Student: The target is the DUF4258 domain-containing protein from Candidatus Daviesbacteria: MKIVFTDHLLTRLKQRKISRNIVKEIFNQSLENYWDNLRNRHIVIGEVLYQGKYRKVMVAYDIIEKRIEAVTIHPITETEIKHRLQSGRWNYEKSKRKES

The starting antibody Fv, numbered sequentially along each chain, is: VH: QVQLVQSGAELKKPGASVKLSCKASGYNFNSYSISWVKQATGQGLEWIGEIVPAYDKAYYNEKFKGRATLTADKSTSTAYMELRSLRSEDSAVYFCARFGGRIRGPIWGTGTTVTVSS VL: DIQMTQSPSSLSASVGDRVTITCKASDHVYDDLAWYQQKPGQAPRLLISGASILATGVPSRFSGSGTGKDYTLTISSLQPEDFATYYCQQLHRPPYTFGGGTKVEIK

The predicted pose of the binder on its target:
Amino acid sequence: MKIVFTDHLLTRLKQRKISRNIVKEIFNQSLENYWDNLRNRHIVIGEVLYQGKYRKVMVAYDIIEKRIEAVTIHPITETEIKHRLQSGRWNYEKSKRKES
Amino acid sequence: QVQLVQSGAELKKPGASVKLSCKASGYNFNSYSISWVKQATGQGLEWIGEIVPAYDKAYYNEKFKGRATLTADKSTSTAYMELRSLRSEDSAVYFCARFGGRIRGPIWGTGTTVTVSS
Amino acid sequence: DIQMTQSPSSLSASVGDRVTITCKASDHVYDDLAWYQQKPGQAPRLLISGASILATGVPSRFSGSGTGKDYTLTISSLQPEDFATYYCQQLHRPPYTFGGGTKVEIK
Repeated sequence: MKIVFTDHLLTRLKQRKISRNIVKEIFNQSLENYWDNLRNRHIVIGEVLYQGKYRKVMVAYDIIEKRIEAVTIHPITETEIKHRLQSGRWNYEKSKRKES
Repeated sequence: QVQLVQSGAELKKPGASVKLSCKASGYNFNSYSISWVKQATGQGLEWIGEIVPAYDKAYYNEKFKGRATLTADKSTSTAYMELRSLRSEDSAVYFCARFGGRIRGPIWGTGTTVTVSS
Repeated sequence: DIQMTQSPSSLSASVGDRVTITCKASDHVYDDLAWYQQKPGQAPRLLISGASILATGVPSRFSGSGTGKDYTLTISSLQPEDFATYYCQQLHRPPYTFGGGTKVEIK
């Protein structure tokens, strides 16, 4: 599936001085995949160099027809991931990138 | 339709305890946490804590640790908050809420008024 | 804990005015932010989720914007039924703290 960037994400990448290639790398890795019940969006996690440190970084995205629209990006800790799963905010999901 | 229906108003004396209920319907109770929120008369909203029914695990705002106990009964899809050693400052409306969910954003309960007076 | 500083605490405006309410988070909340309207004797009503997503049934005169730590609720043309108190809430990590509220009075 083709990956497109929303204007929102492009603005945040500029503000945070983060390369678009980091987003593509996260999708290519697809280490962890979730559904976010609070924001009704898909979540993909990779481990990438983010602002000088290797860390887990999530990208939130929508699927529109056969297109992935990346919406937001931010770092996330193992503790935060566990809490989102335990609270029911996130559920496990198959990778959408690999299914295409 | 997702609903959170709360128990009726409570009138209590200082030093007593109260146990409030929040009955959920229209979704899988075990899949989402239930939060509790305090609003004293004419005041803002304060997050008390949440109960995760699937793991029977509660998380508390530090300000409320020691006096509030959050539990859930999966068989009746009901969350509970118990407040012990009631004081006049505990007079408030208490809401339950599900802050996660498929239909975007929070679903709020109906609220329960607790009045603590001599 | 993430503290939410909401301003102004109150305002008076005329029907038709553009009203702007702000919330500043003490740490990044990454758009995990909701806006609510509350009228006396009622539970809060969801207006905006995810910082900018209009909830079902909410008039389009309401909009949300912002990034990182700084978020804004805008009412483009104030209506008589918009007399209420407005709250923000961060939903990024517990405790899920609220702003102090903004009481909007119609002149």

Tutor: All structures and binding effects here are computed, and only experiments could confirm them.

Student: The first round is H:V52G+H:G101S, with H: and L: marking the binder's heavy and light chains and unprefixed residues belonging to the target. H:V52 in CDR-H2 rests against Q86 and S87, while H:G101 in CDR-H3 grazes N37, L38 and N40. Is affinity enhanced?

Tutor: No, predicted affinity is diminished, and the variant has no reliable placement on the target. Glycine at H:52 may give up useful packing, but either mutation could be responsible.

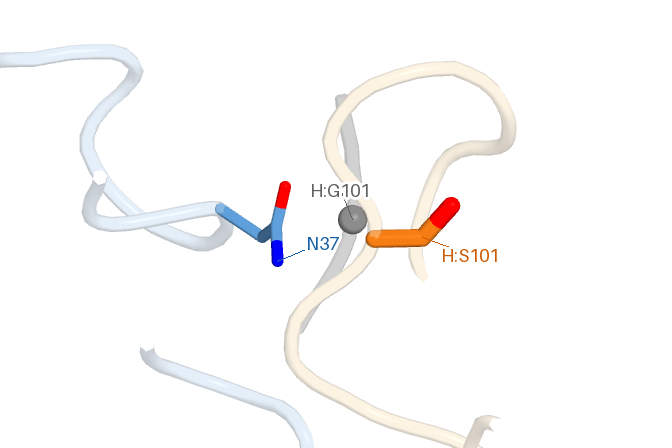
H:G101S is shown near target N37, with old side chains in gray, new ones in orange and target residues in blue. The close-ups each come from a single predicted structure, whose polar contacts are dashed; a bond that most other predictions lack is treated as absent in the text.

Student: L:H92 in CDR-L3 hydrogen-bonds to R84, partly through backbone. Does L:H92Y lose or gain affinity?

Tutor: It loses predicted affinity, and its binding position is uncertain. The larger ring may be hard to accommodate in this particular design.

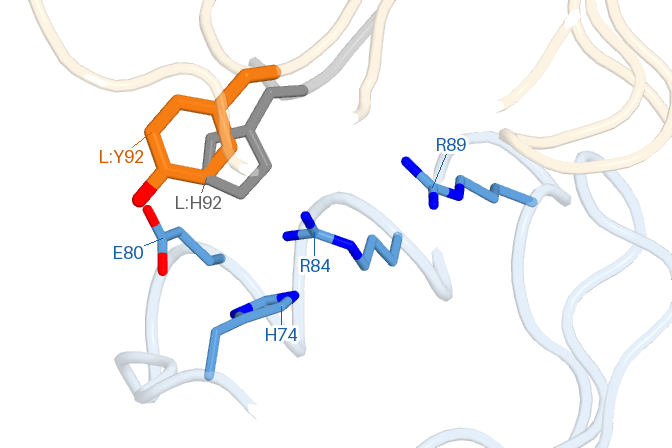
L:H92Y is overlaid on the earlier pose, near target H74, E80, R84 and R89.

Student: H:R102 makes a backbone hydrogen bond with N40, and L:R93 brushes E80. How would you rate H:R102E+L:R93K for affinity?

Tutor: Negative, by prediction, with no dependable complex to inspect. The charge reversal is the more drastic change, but its effect isn't isolated.

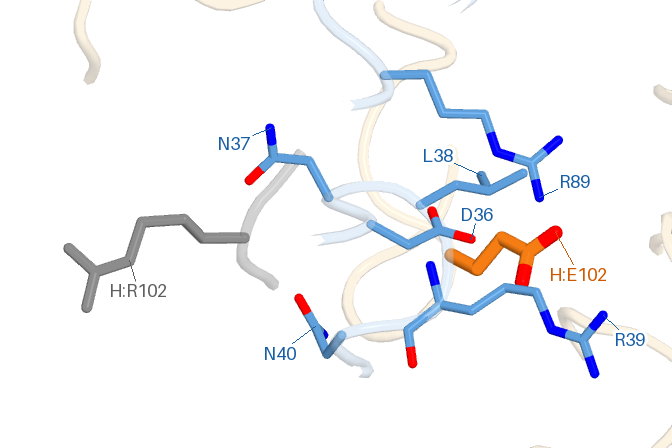
H:R102E is overlaid on the earlier pose, near target D36, N37, L38, R39 and N40.

Student: H:S31 in CDR-H1 lightly touches S87 and G88, as L:Y96 does H83. With H:S31P+L:Y96L, should we expect improvement?

Tutor: No, expect a decline. No clear binding mode emerges, and such faint contacts don't explain why.

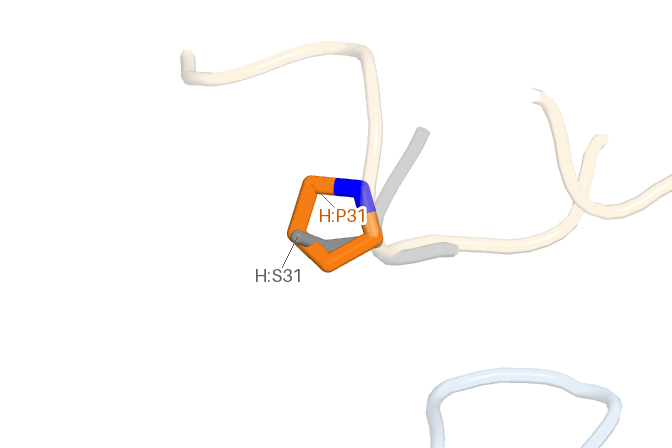
H:S31P is shown, with no target residue close enough to draw.

Student: H:I103 in CDR-H3 only just reaches N40. Does H:I103R enhance affinity?

Tutor: No, modelled affinity falls and the docking is uncertain. The isoleucine's marginal contact offers little explanation.

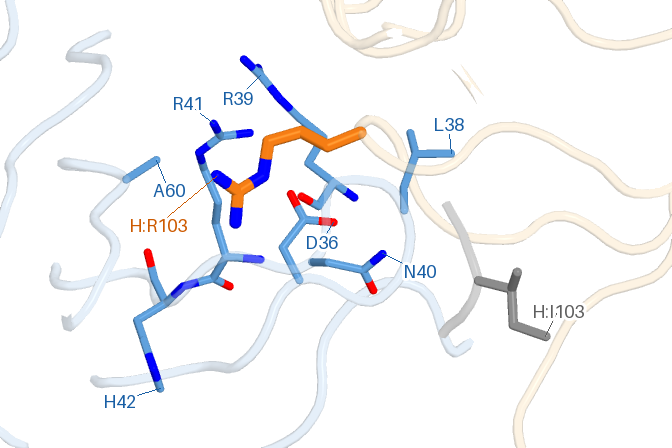
H:I103R is overlaid on the earlier pose, near target L38, R39, N40 and R41.

Student: H:F99 in CDR-H3 skims L38, and L:H92 bonds to R84. Is H:F99K+L:H92Y a loss or a gain?

Tutor: A predicted loss, without a trustworthy pose. L:H92Y already falls behind alone, so we learn little about the lysine.

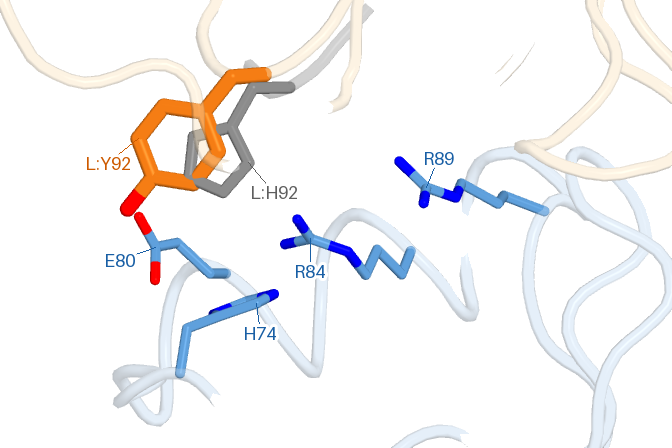
L:H92Y is overlaid on the earlier pose, beside target H74, E80, R84 and R89.

Student: Rate H:V52H+H:R102T, which replaces the valine against Q86 and S87 and the arginine bonded to N40.

Tutor: Negative, most likely, as the model cannot settle on a complex. A polar ring may suit the valine's niche poorly, though the threonine could equally be at fault.

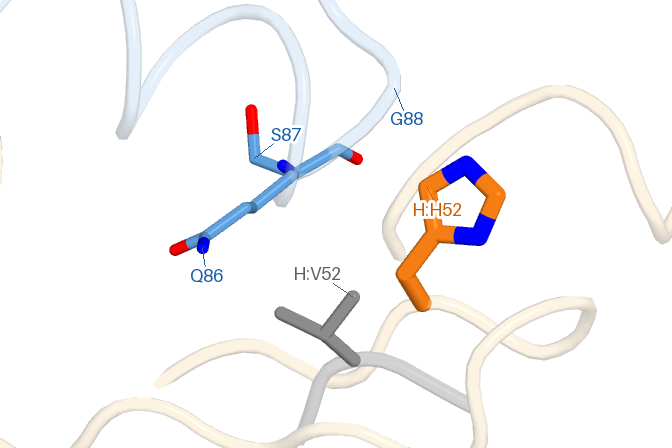
H:V52H is shown near target Q86, S87 and G88.

Student: H:G100 grazes N37, while L:L91 lies against L38 and makes a backbone hydrogen bond with R89. Should H:G100K+L:L91W improve things?

Tutor: No, a decline is expected, with no convincing placement. Both mutations add considerable bulk, so crowding is plausible.

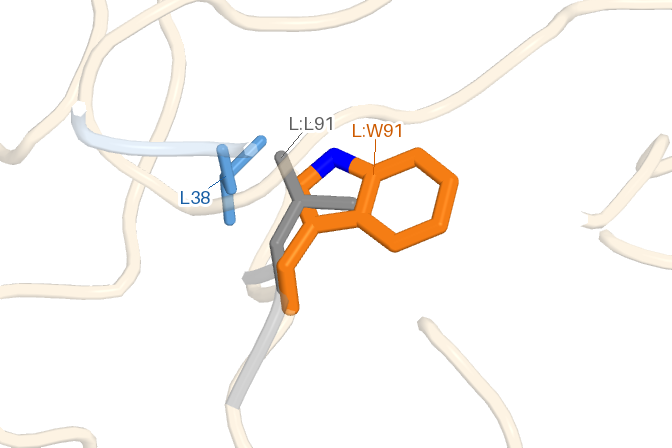
L:L91W is overlaid on the earlier pose, near target L38.

Student: L:D31 in CDR-L1 hydrogen-bonds to target H8 and forms a salt bridge with R12, and H:R102 bonds to N40. Does H:R102K+L:D31P enhance affinity?

Tutor: No, computed affinity drops and the pose is unresolved. Proline cannot form that salt bridge and restricts the loop, which may outweigh the conservative lysine swap.

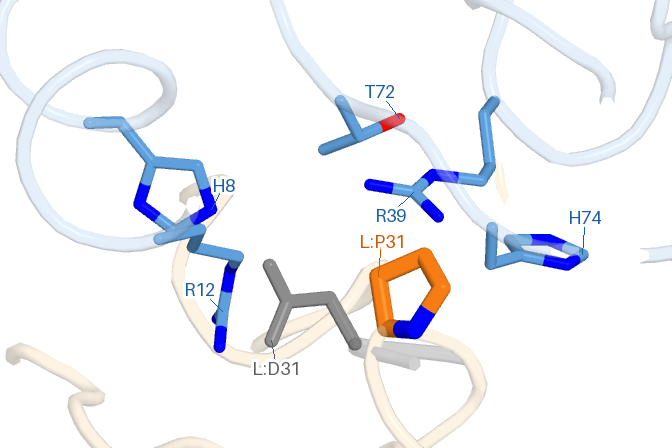
L:D31P is overlaid on the earlier pose, near target H8, R12, R39, T72 and H74.

Student: H:G101T+L:L91F changes the glycine skimming N37, L38 and N40, and the leucine contacting L38 and R89. Loss or gain?

Tutor: A predicted loss, again with uncertain docking. Both residues grow beside L38, where space may be limited, so we stay with the starting design.

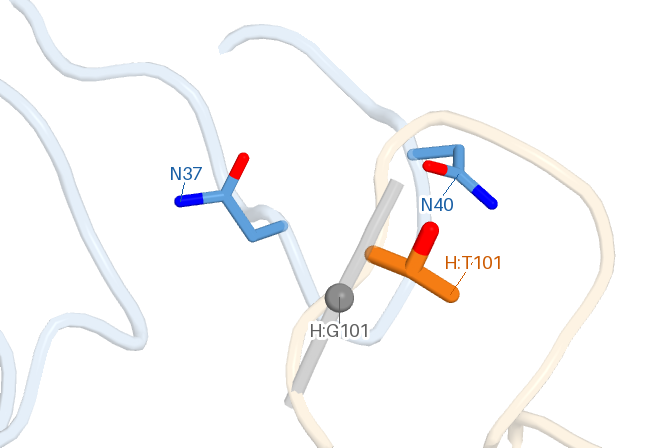
H:G101T is shown near target N37 and N40.

Student: H:A54 in CDR-H2 has no consistent target contact, and H:I103 brushes N40. How does H:A54K+H:I103R rate?

Tutor: Strongly positive, by prediction, and it becomes the baseline. Neither new residue touches the target steadily, and L:Y30 loses its packing against P75, so the contacts don't explain the gain. Since H:I103R alone falls behind, the lysine appears to matter, by itself or in combination.

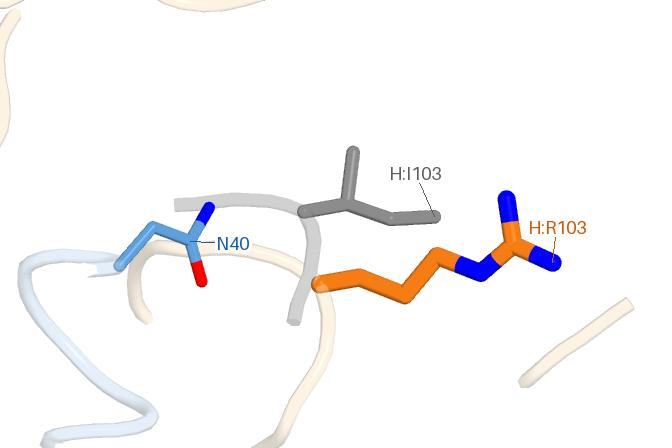
H:I103R is shown near target N40.

Student: In this baseline, H:Y59 in CDR-H2 lies against H83 and hydrogen-bonds to Q86, and H:R102 rests on N37. Should H:Y59K+H:R102M bring improvement?

Tutor: No, expect a decline. The lysine only grazes H83 and loses the Q86 bond, while the methionine scarcely reaches N37. Thinner contact at both sites is the likely cost.

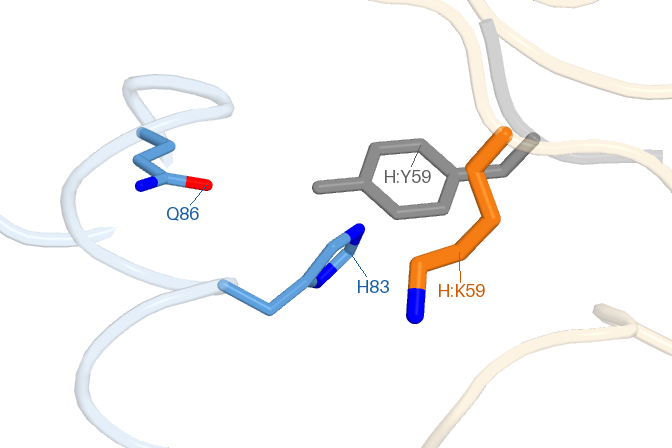
H:Y59K is shown near target H83 and Q86.

Student: H:R104 has no stable target contact here, and L:L91 still engages L38 and R89. Does H:R104K+L:L91I enhance affinity?

Tutor: No, predicted affinity is diminished. The isoleucine keeps the leucine's contacts, the lysine stays unengaged, and H:R103 even gains packing against N40, so the contacts leave this loss unexplained.

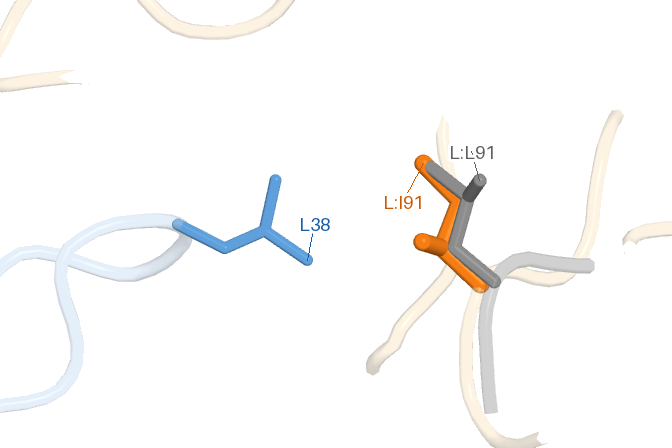
L:L91I is shown near target L38.

Student: L:D32 in CDR-L1 forms salt bridges with R39, R84 and R89. Does L:D32T lose or gain affinity?

Tutor: It loses heavily in the prediction, and no reliable pose remains. Neutral threonine cannot balance that arginine cluster, which suggests the aspartate's charge anchors the interface.

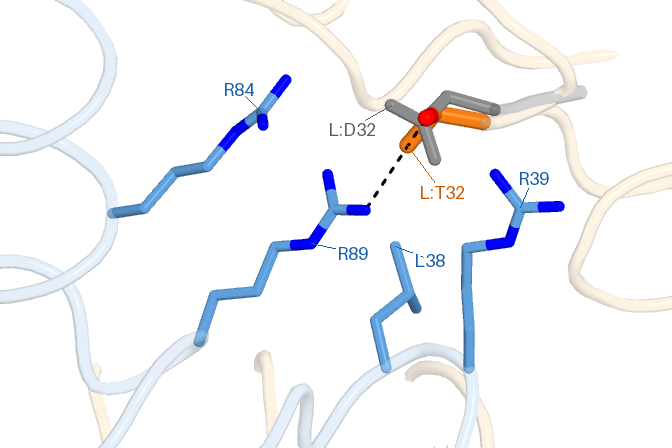
L:D32T is shown near target L38, R39, R84 and R89.

Student: H:V52 now only brushes Q86, and L:H92 still bonds to R84. Rate H:V52I+L:H92Y.

Tutor: Strongly positive in the model, making this the baseline. The isoleucine packs against Q86 and S87, and the tyrosine meets H74 while keeping the backbone bond to R84. H:F99 gains packing with L38 and L:D32 with R39, and L:G50 gains a backbone bond to R41. Lost are the L:D32 bridge to R84, the H:Y59 bond to Q86 and the L:P94 contact with H83.

Better filling of the surface may explain the gain, but neither mutation can claim it alone. L:H92Y falls behind in the starting design, so its value seems to depend on context.

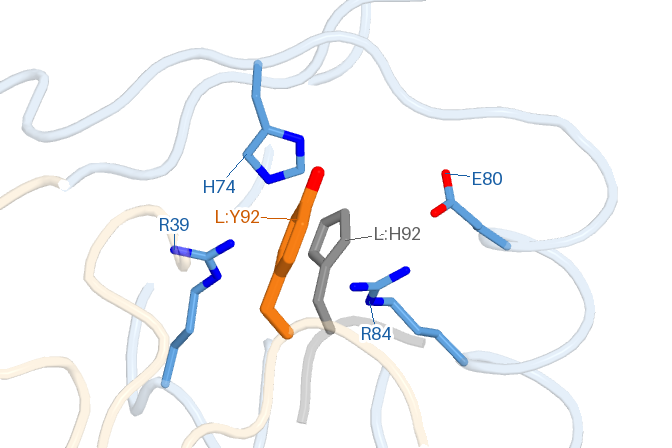
L:H92Y is shown near target R39, H74, E80 and R84.

Student: H:F99 now sits against L38. If we introduce H:F99I, should the binder improve?

Tutor: Yes, improvement is expected, and we carry it forward. The isoleucine contacts N37 and R89 as well as L38, and H:R103 gains packing and a backbone hydrogen bond with N40. A compact, branched side chain probably fits this target loop better than a flat ring.

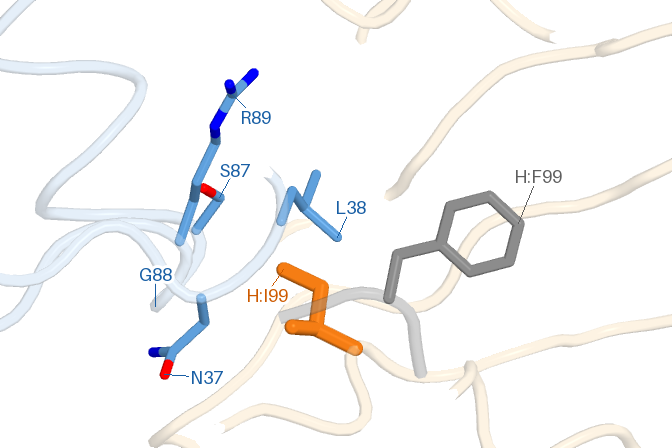
H:F99I is shown near target N37, L38, S87, G88 and R89.

Student: H:Y55 in CDR-H2 leans on Q86, and H:R103 has those contacts with N40. Does H:Y55L+H:R103L enhance affinity?

Tutor: No, predicted affinity is greatly diminished, with no credible placement. Leucine offers neither the tyrosine's broad face nor the arginine's reach and polarity, and either loss might matter.

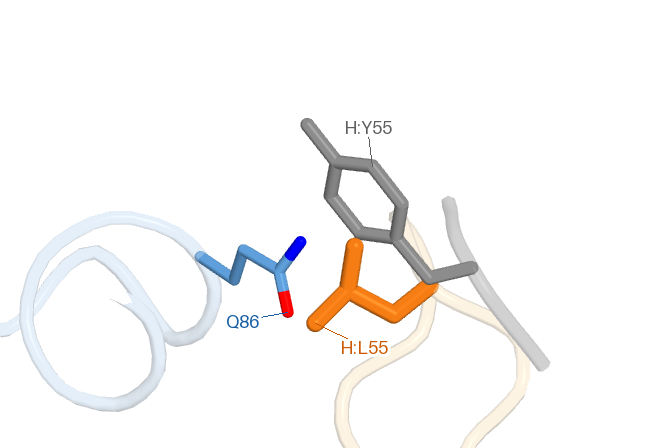
H:Y55L is overlaid on the earlier pose, near target Q86.

Student: Which design is best overall?

Tutor: The one carrying H:V52I+H:A54K+H:F99I+H:I103R+L:H92Y, predicted to bind far better than the start, with a confidently modelled interface: VH: QVQLVQSGAELKKPGASVKLSCKASGYNFNSYSISWVKQATGQGLEWIGEIIPKYDKAYYNEKFKGRATLTADKSTSTAYMELRSLRSEDSAVYFCARIGGRRRGPIWGTGTTVTVSS VL: DIQMTQSPSSLSASVGDRVTITCKASDHVYDDLAWYQQKPGQAPRLLISGASILATGVPSRFSGSGTGKDYTLTISSLQPEDFATYYCQQLYRPPYTFGGGTKVEIK

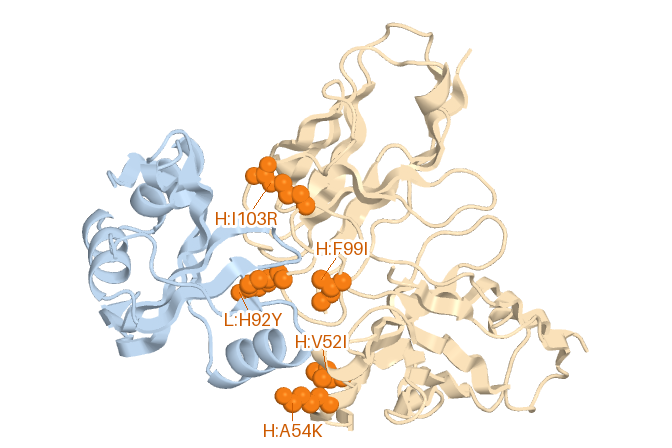
The final complex has the target in pale blue, the binder in pale orange and the changed side chains as orange spheres.

Student: What does this target want from a binder?

Tutor: The predictions favor an acidic side chain at L:32, facing R39 and R89, and aliphatic packing around L38 from isoleucine at H:99 and leucine at L:91. Along the target helix containing H83, Q86 and S87, they favor isoleucine at H:52 and tyrosines at H:55 and H:59, with hydrogen bonds from H:E50 and the H:S33 backbone. L:Y30 and L:Y92 cover H74, L:R93 pairs with E80, and H:R103 and the CDR-L2 region engage N40, with the latter also reaching R41. H:R103 and L:Y92 are favored only alongside other mutations, including H:A54K, whose role remains unexplained.

Above all, the predictions argue against removing the charge at L:32. Large rings at L:91, bigger residues at H:100 and H:101, CDR1 prolines and replacements for H:R102, H:Y55 or H:Y59 also look unfavorable, though that evidence comes only from paired mutations.